Our target was a metal-binding protein, or possibly one domain of it: MNLPNCKKPCKDCPFRKDSLKGWLGENRMIEILNQHSFVCHKNKKLQCAGFMIIKGNESSFVSLAKTLNVETKLTGHELIFENKNDCINHHKNK

We started from this 87-residue minibinder: SEEEERRERARAEVFRLILKLARVLKKMQRAKKEGKKREARRYKREAKRLLREIVRIAEKNGIVEVLESPMLRLALMVFEKLERAAN

Modelled complex:
């Protein structure tokens, strides 16, 4: 079954610890992290892996997969900020 | 604008219906697992009704791109798998 989510964060994922500092700005990142869902910018038919990782159960896709007993098989958790505030501060331009 | 607000309300309604669809599919899945064929058929009919409503709202409000969303695609993959099962 080819699931409709990315399996690992892409190289230019904004939720990665190594993303460009100040890239999206504080307000834009807050806005994104308040969303229930975030699709891959390279493929709008796929749920973003980085978003699924940083949001966990707050991601509607992750919650839906759990409801339906579907295993998403995500990897690359170590590449992603452990919490939303660190990610927001990273994009705040210091 | 009022058009953007109307479309956003429609997206929210579709989202809510997708979540309801998932709950119905979970019940259908459980019913098939337990051999409750009448119950499974009832949930299958409800799932189809929800899908028709999702499509209707998307077409009426000009937001058909939600029909390609990962959320709906995941639910549809599960539904198709359940329909292909013999039970």
């Amino acid at each position: 079954m080819n699931l409709p989510n990315c399996k690992k964060p892409c190289k230019d994922c904004p939720f990665r610890k190594d993303s460009l500092k100040g890239w999206l700005g504080e307000n834009r990142m807050i806005e994104i992290l308040n969303q229930h869902s975030f699709v891959c910018h390279k493929n709008k038919k796929l749920q973003c892996a980085g978003f699924m990782i940083i949001k966990g159960n707050e991601s509607s896709f992750v919650s839906l997969a759990k409801t339906l007993n579907v295993e998403t098989k995500l990897t690359g958790h170590e590449l992603i900020f452990e919490n939303k505030n660190d990610c927001i501060n990273h994009h705040k331009n210091k | 604008s009022e058009e953007e607000e109307r479309r956003e309300r429609a997206r929210a309604e579709v989202f809510r219906l997708i979540l309801k669809l998932a709950r119905v599919l979970k019940k259908m899945q459980r019913a098939k697992k337990e051999g409750k064929k009448r119950e499974a058929r009832r949930y299958k009919r409800e799932a189809k009704r929800l899908l028709r409503e999702i499509v209707r709202i998307a077409e009426k409000n000009g937001i058909v791109e939600v029909l390609e969303s990962p959320m709906l695609r995941l639910a549809l993959m599960v539904f198709e798998k359940l329909e292909r099962a013999a039970n």

The site centered on a helical stretch of the target, Ser60 to Leu68, flanked by loops. The binder's first helix set Phe15, Ala22 and Lys26 along it. Its fourth helix laid Pro70, Met71, Leu74 and Val78 over the target's hydrophobic Phe61, Leu64 and Leu68, and also reached the Lys45 loop and N-terminus. All structures and binding outcomes here were computed, with none measured in an assay. Each mutant was compared with its parent, the best design so far.

The first mutant, F15H with K26R, was predicted to bind more tightly and became the parent. Phe15 had rested against the target's His36 and Ser60, whereas His15 hydrogen-bonded to Ser60, plausibly suiting this polar edge. Position 26 moved from target Thr67 to Asn69, and the first helix gained contacts. Either substitution could have helped.

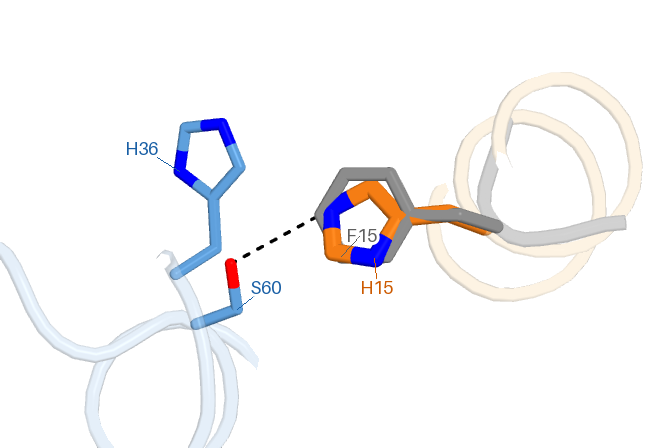
F15H beside target His36 and Ser60, with the old side chain gray, the new one orange and target residues blue. Dashes in these pictures mark polar contacts in a single prediction; the text counts only contacts that most of the models share.

L19N with E68Y underperformed in silico. Asn19 only grazed target Leu64, as leucine had, while Tyr68 lost glutamate's faint contact with target Lys45. Removing a negative charge near that lysine may have mattered.

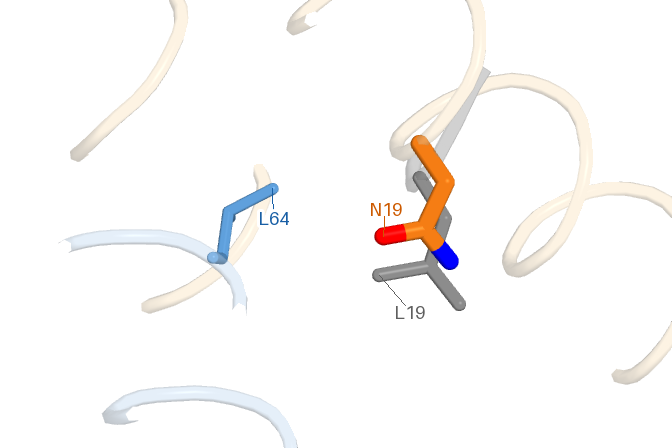
L19N beside target Leu64.

For L19I with R73Y, predicted affinity was far lower. Tyr73 kept arginine's contact with target Pro4 but lost its hydrogen bond to the Lys45 backbone. Ile19 no longer reached target Leu64, and the first helix loosened elsewhere, so both helices may have suffered.

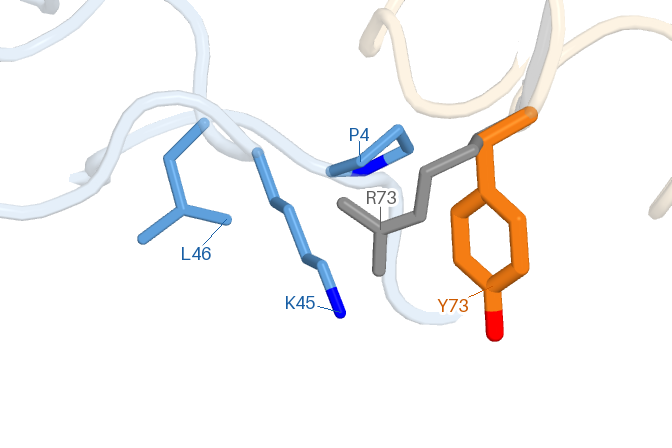
R73Y with target Pro4, Lys45 and Leu46.

E68H with L74I gave a poorer predicted binder. His68 lost touch with target Lys45. Ile74 stayed in leucine's hydrophobic pocket but traded target Ala65 for Leu3, hinting that shape mattered there as well as greasiness.

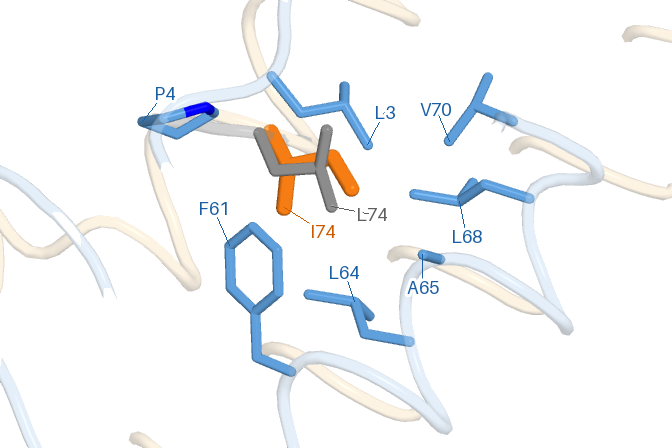
L74I among target Leu3, Pro4, Phe61, Leu64 and Ala65.

M71Q with R73W was predicted to bind more weakly. Gln71 kept methionine's contacts with target Phe61 and Leu64 and added hydrogen bonds to Ser37 and Ser60. However, Trp73 dropped the bond to the target's Lys45 backbone, and the binder's His15 lost its bond to Ser60. The new bonds apparently did not compensate.

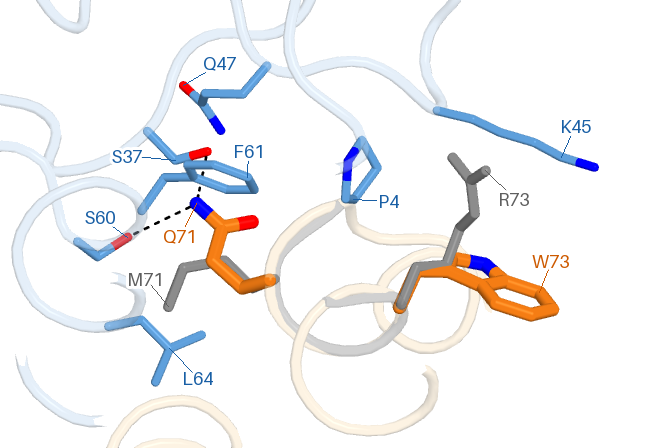
M71Q and R73W with target Pro4, Ser37, Lys45, Ser60, Phe61 and Leu64.

L19M with Q29M outperformed the parent in silico, and both were carried forward. Where Leu19 had merely brushed target Leu64, the longer, flexible methionine settled against Ser63 and Leu64. Met29 gave up glutamine's hydrogen bond to the target's Leu68 backbone. Better packing may have outweighed that loss, though neither substitution was tested alone.

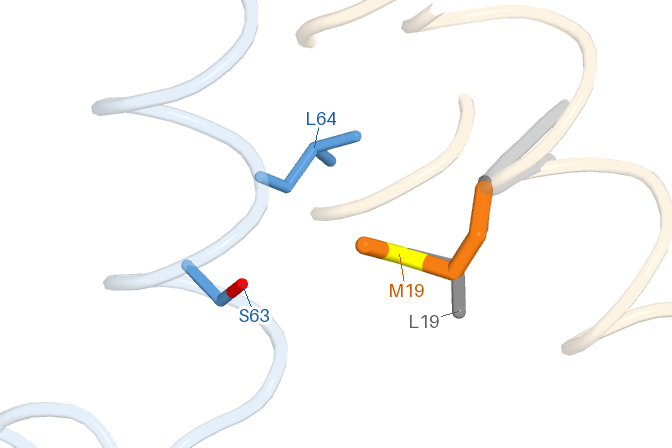
L19M beside target Ser63 and Leu64.

R26I with K81Q was predicted to bind much worse. Ile26 kept arginine's contact with target Thr67 and added Leu68. Gln81 lost lysine's slight contact with target Met1, and the binder's Met77 let go of Met1 and Asn2, suggesting a cost at the target's N-terminus.

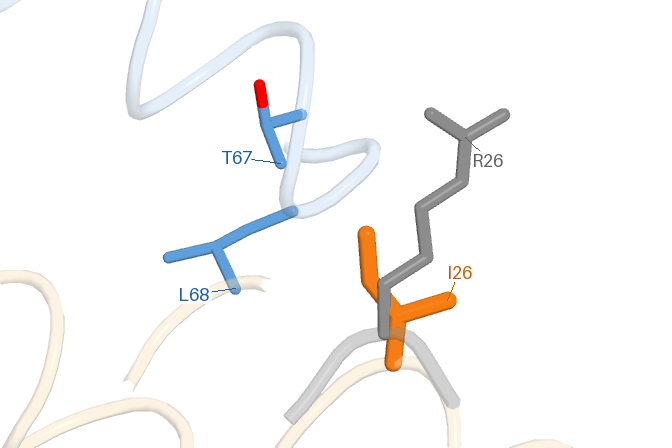
R26I beside target Thr67 and Leu68.

H15Q with V78L was a far poorer predicted binder. Gln15 bonded to target Ser37 instead of Ser60, and Leu78 reached Thr67 as well as Leu68. The whole binder shifted, taking its Ile18 and Met19 off target Leu64, which probably weakened the hydrophobic center.

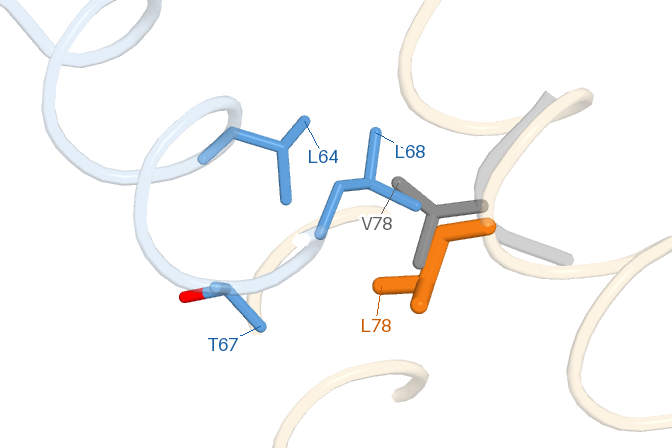
V78L with target Leu64, Thr67 and Leu68, the old binder overlaid on the new pose.

With M19Y and K81I, predicted affinity was much lower. Tyr19 kept target Leu64 and exchanged methionine's Ser63 contact for a hydrogen bond to the Ser60 backbone, while Ile81 sat more firmly against target Met1. The binder's His15, Ala22 and Met77 lost contacts, however, perhaps because the bulky ring disturbed the fit.

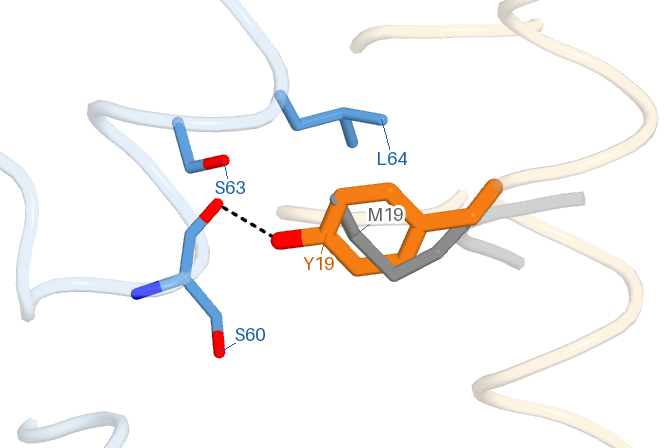
M19Y with target Ser60, Ser63 and Leu64.

H15S with A22V was predicted to bind worse. The short Ser15 lost histidine's hold on target Ser60, and Val22 met target Leu64 instead of Thr67 and Leu68. The binder moved, losing the packing of its Ile18 and Met19 against Leu64. Valine may have been too large for this close approach.

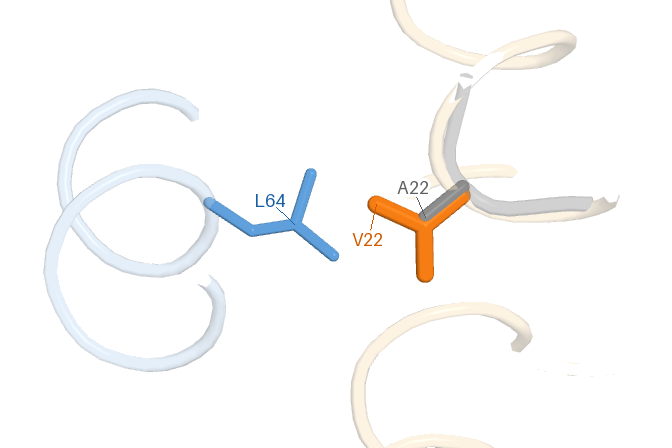
A22V beside target Leu64, the old binder overlaid on the new pose.

H15Q with I18V underperformed by a wide margin in silico. Gln15 kept the hydrogen bond to target Ser60, though without histidine's packing, and Val18 still touched target Leu64. These modest changes did not explain so large a drop.

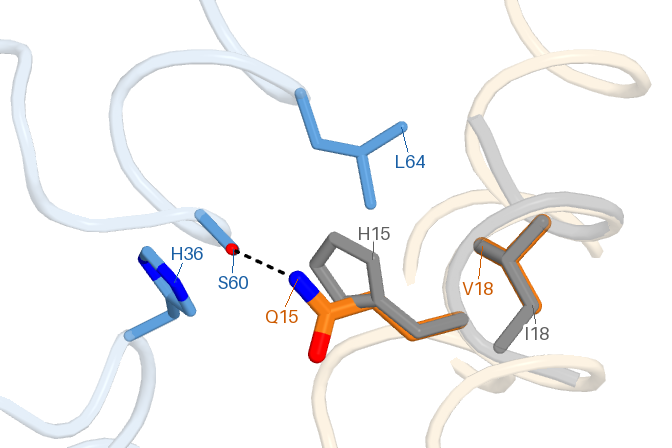
H15Q and I18V with target His36, Ser60 and Leu64.

I18A with E68L was predicted to bind far more weakly. Ala18 scarcely reached target Leu64, which isoleucine had covered, and Leu68 of the binder lost the faint contact with target Lys45. The binder's Met71 also came away from target Ser60 and Phe61, so Ile18 may have supported neighboring packing.

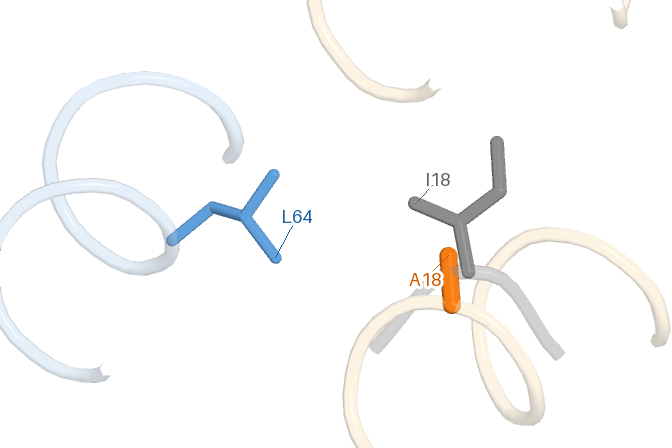
I18A beside target Leu64.

A22G with L72M was a better predicted binder and became the parent. Alanine had leaned on target Thr67 and Leu68, which glycine only skimmed, and position 72 had no lasting target contact before or after. The binder's Leu74 and Lys81 gained packing at the target's N-terminus, while its Ile18 and Met77 lost some contact. The helices may have settled differently, but the contacts gave no clear explanation.

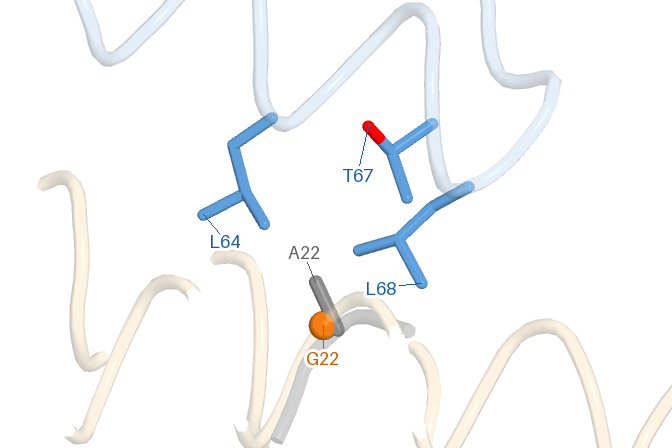
A22G with target Leu64, Thr67 and Leu68.

H15N with R73D left predicted affinity about the same, and the parent stayed. Asn15 preserved histidine's hydrogen bond to target Ser60. Asp73 kept target Pro4 but lost arginine's packing and backbone bond with Lys45, so that bond seemed dispensable, at least in this pairing.

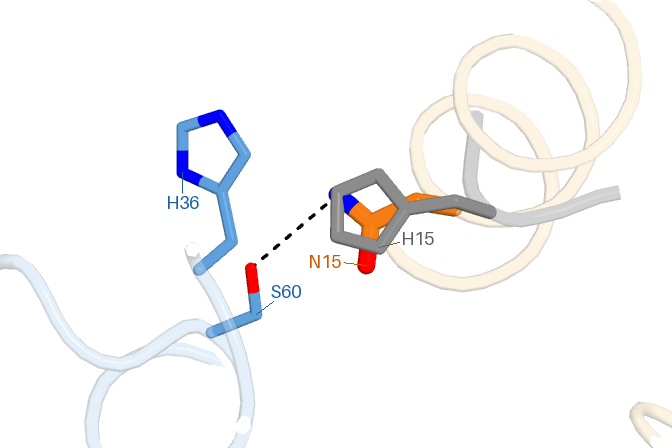
H15N beside target His36 and Ser60.

G22D with R73H was predicted to bind far worse. The binder could not be placed reliably, leaving no new contacts to read. Gly22 had lain close to target Leu64 and Leu68, where a carboxylate would probably be costly to bury, and histidine may have lacked arginine's reach to target Lys45.

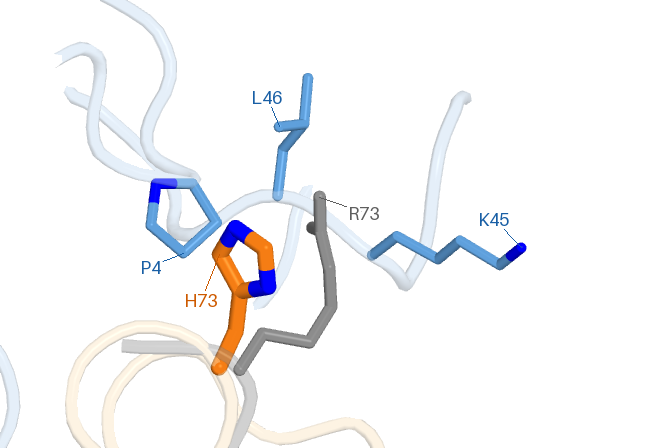
R73H with target Pro4, Lys45 and Leu46, the mutant overlaid on the parent's pose.

P70A with L74E greatly underperformed in silico, and its placement was also uncertain. Pro70 had nestled between the target's Lys45 loop and Phe61, and Leu74 among target Leu3, Pro4, Phe61, Leu64 and Ala65. Shrinking one and charging the other likely undermined the hydrophobic core.

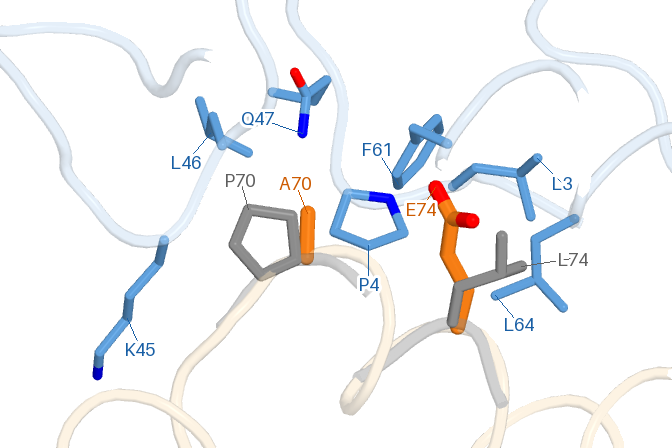
P70A and L74E with target Pro4, Lys45, Phe61 and Leu64, the mutant overlaid on the parent's pose.

The best design therefore carried F15H, L19M, A22G, K26R, Q29M and L72M, and was predicted to bind far more tightly than the start, with a confidently modelled interface. Its sequence was: SEEEERRERARAEVHRLIMKLGRVLRKMMRAKKEGKKREARRYKREAKRLLREIVRIAEKNGIVEVLESPMMRLALMVFEKLERAAN

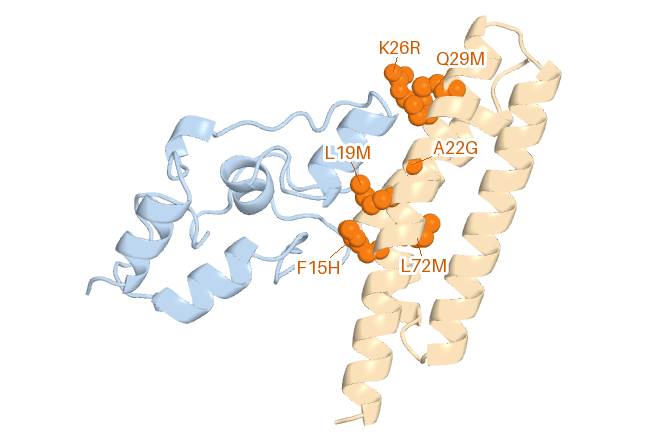
The final complex, with the target pale blue, the binder pale orange and side chains that differ from the start as orange spheres.

So what did this target want? Substitutions came in pairs, so each lesson is an inference. The predictions favored a hydrophobic face on the binder's fourth helix: Pro70, Met71 and Leu74 around target Phe61 and Leu64, with Met77, Val78 and Lys81 at the target's N-terminus. Every mutant replacing the binder's Lys81 or Glu68 fared worse, as did those with a ring at position 73, where arginine or aspartate was tolerated.

On the binder's first helix, the predictions favored histidine or perhaps asparagine at 15 to bond with target Ser60, isoleucine at 18, flexible methionine at 19, a tiny residue at 22, and Leu25 and Arg26 against target Leu68 and Thr67. They disfavored bulk or charge at binder position 22, smaller side chains at 18, and polar or charged replacements at 71 and 74, even where new hydrogen bonds formed.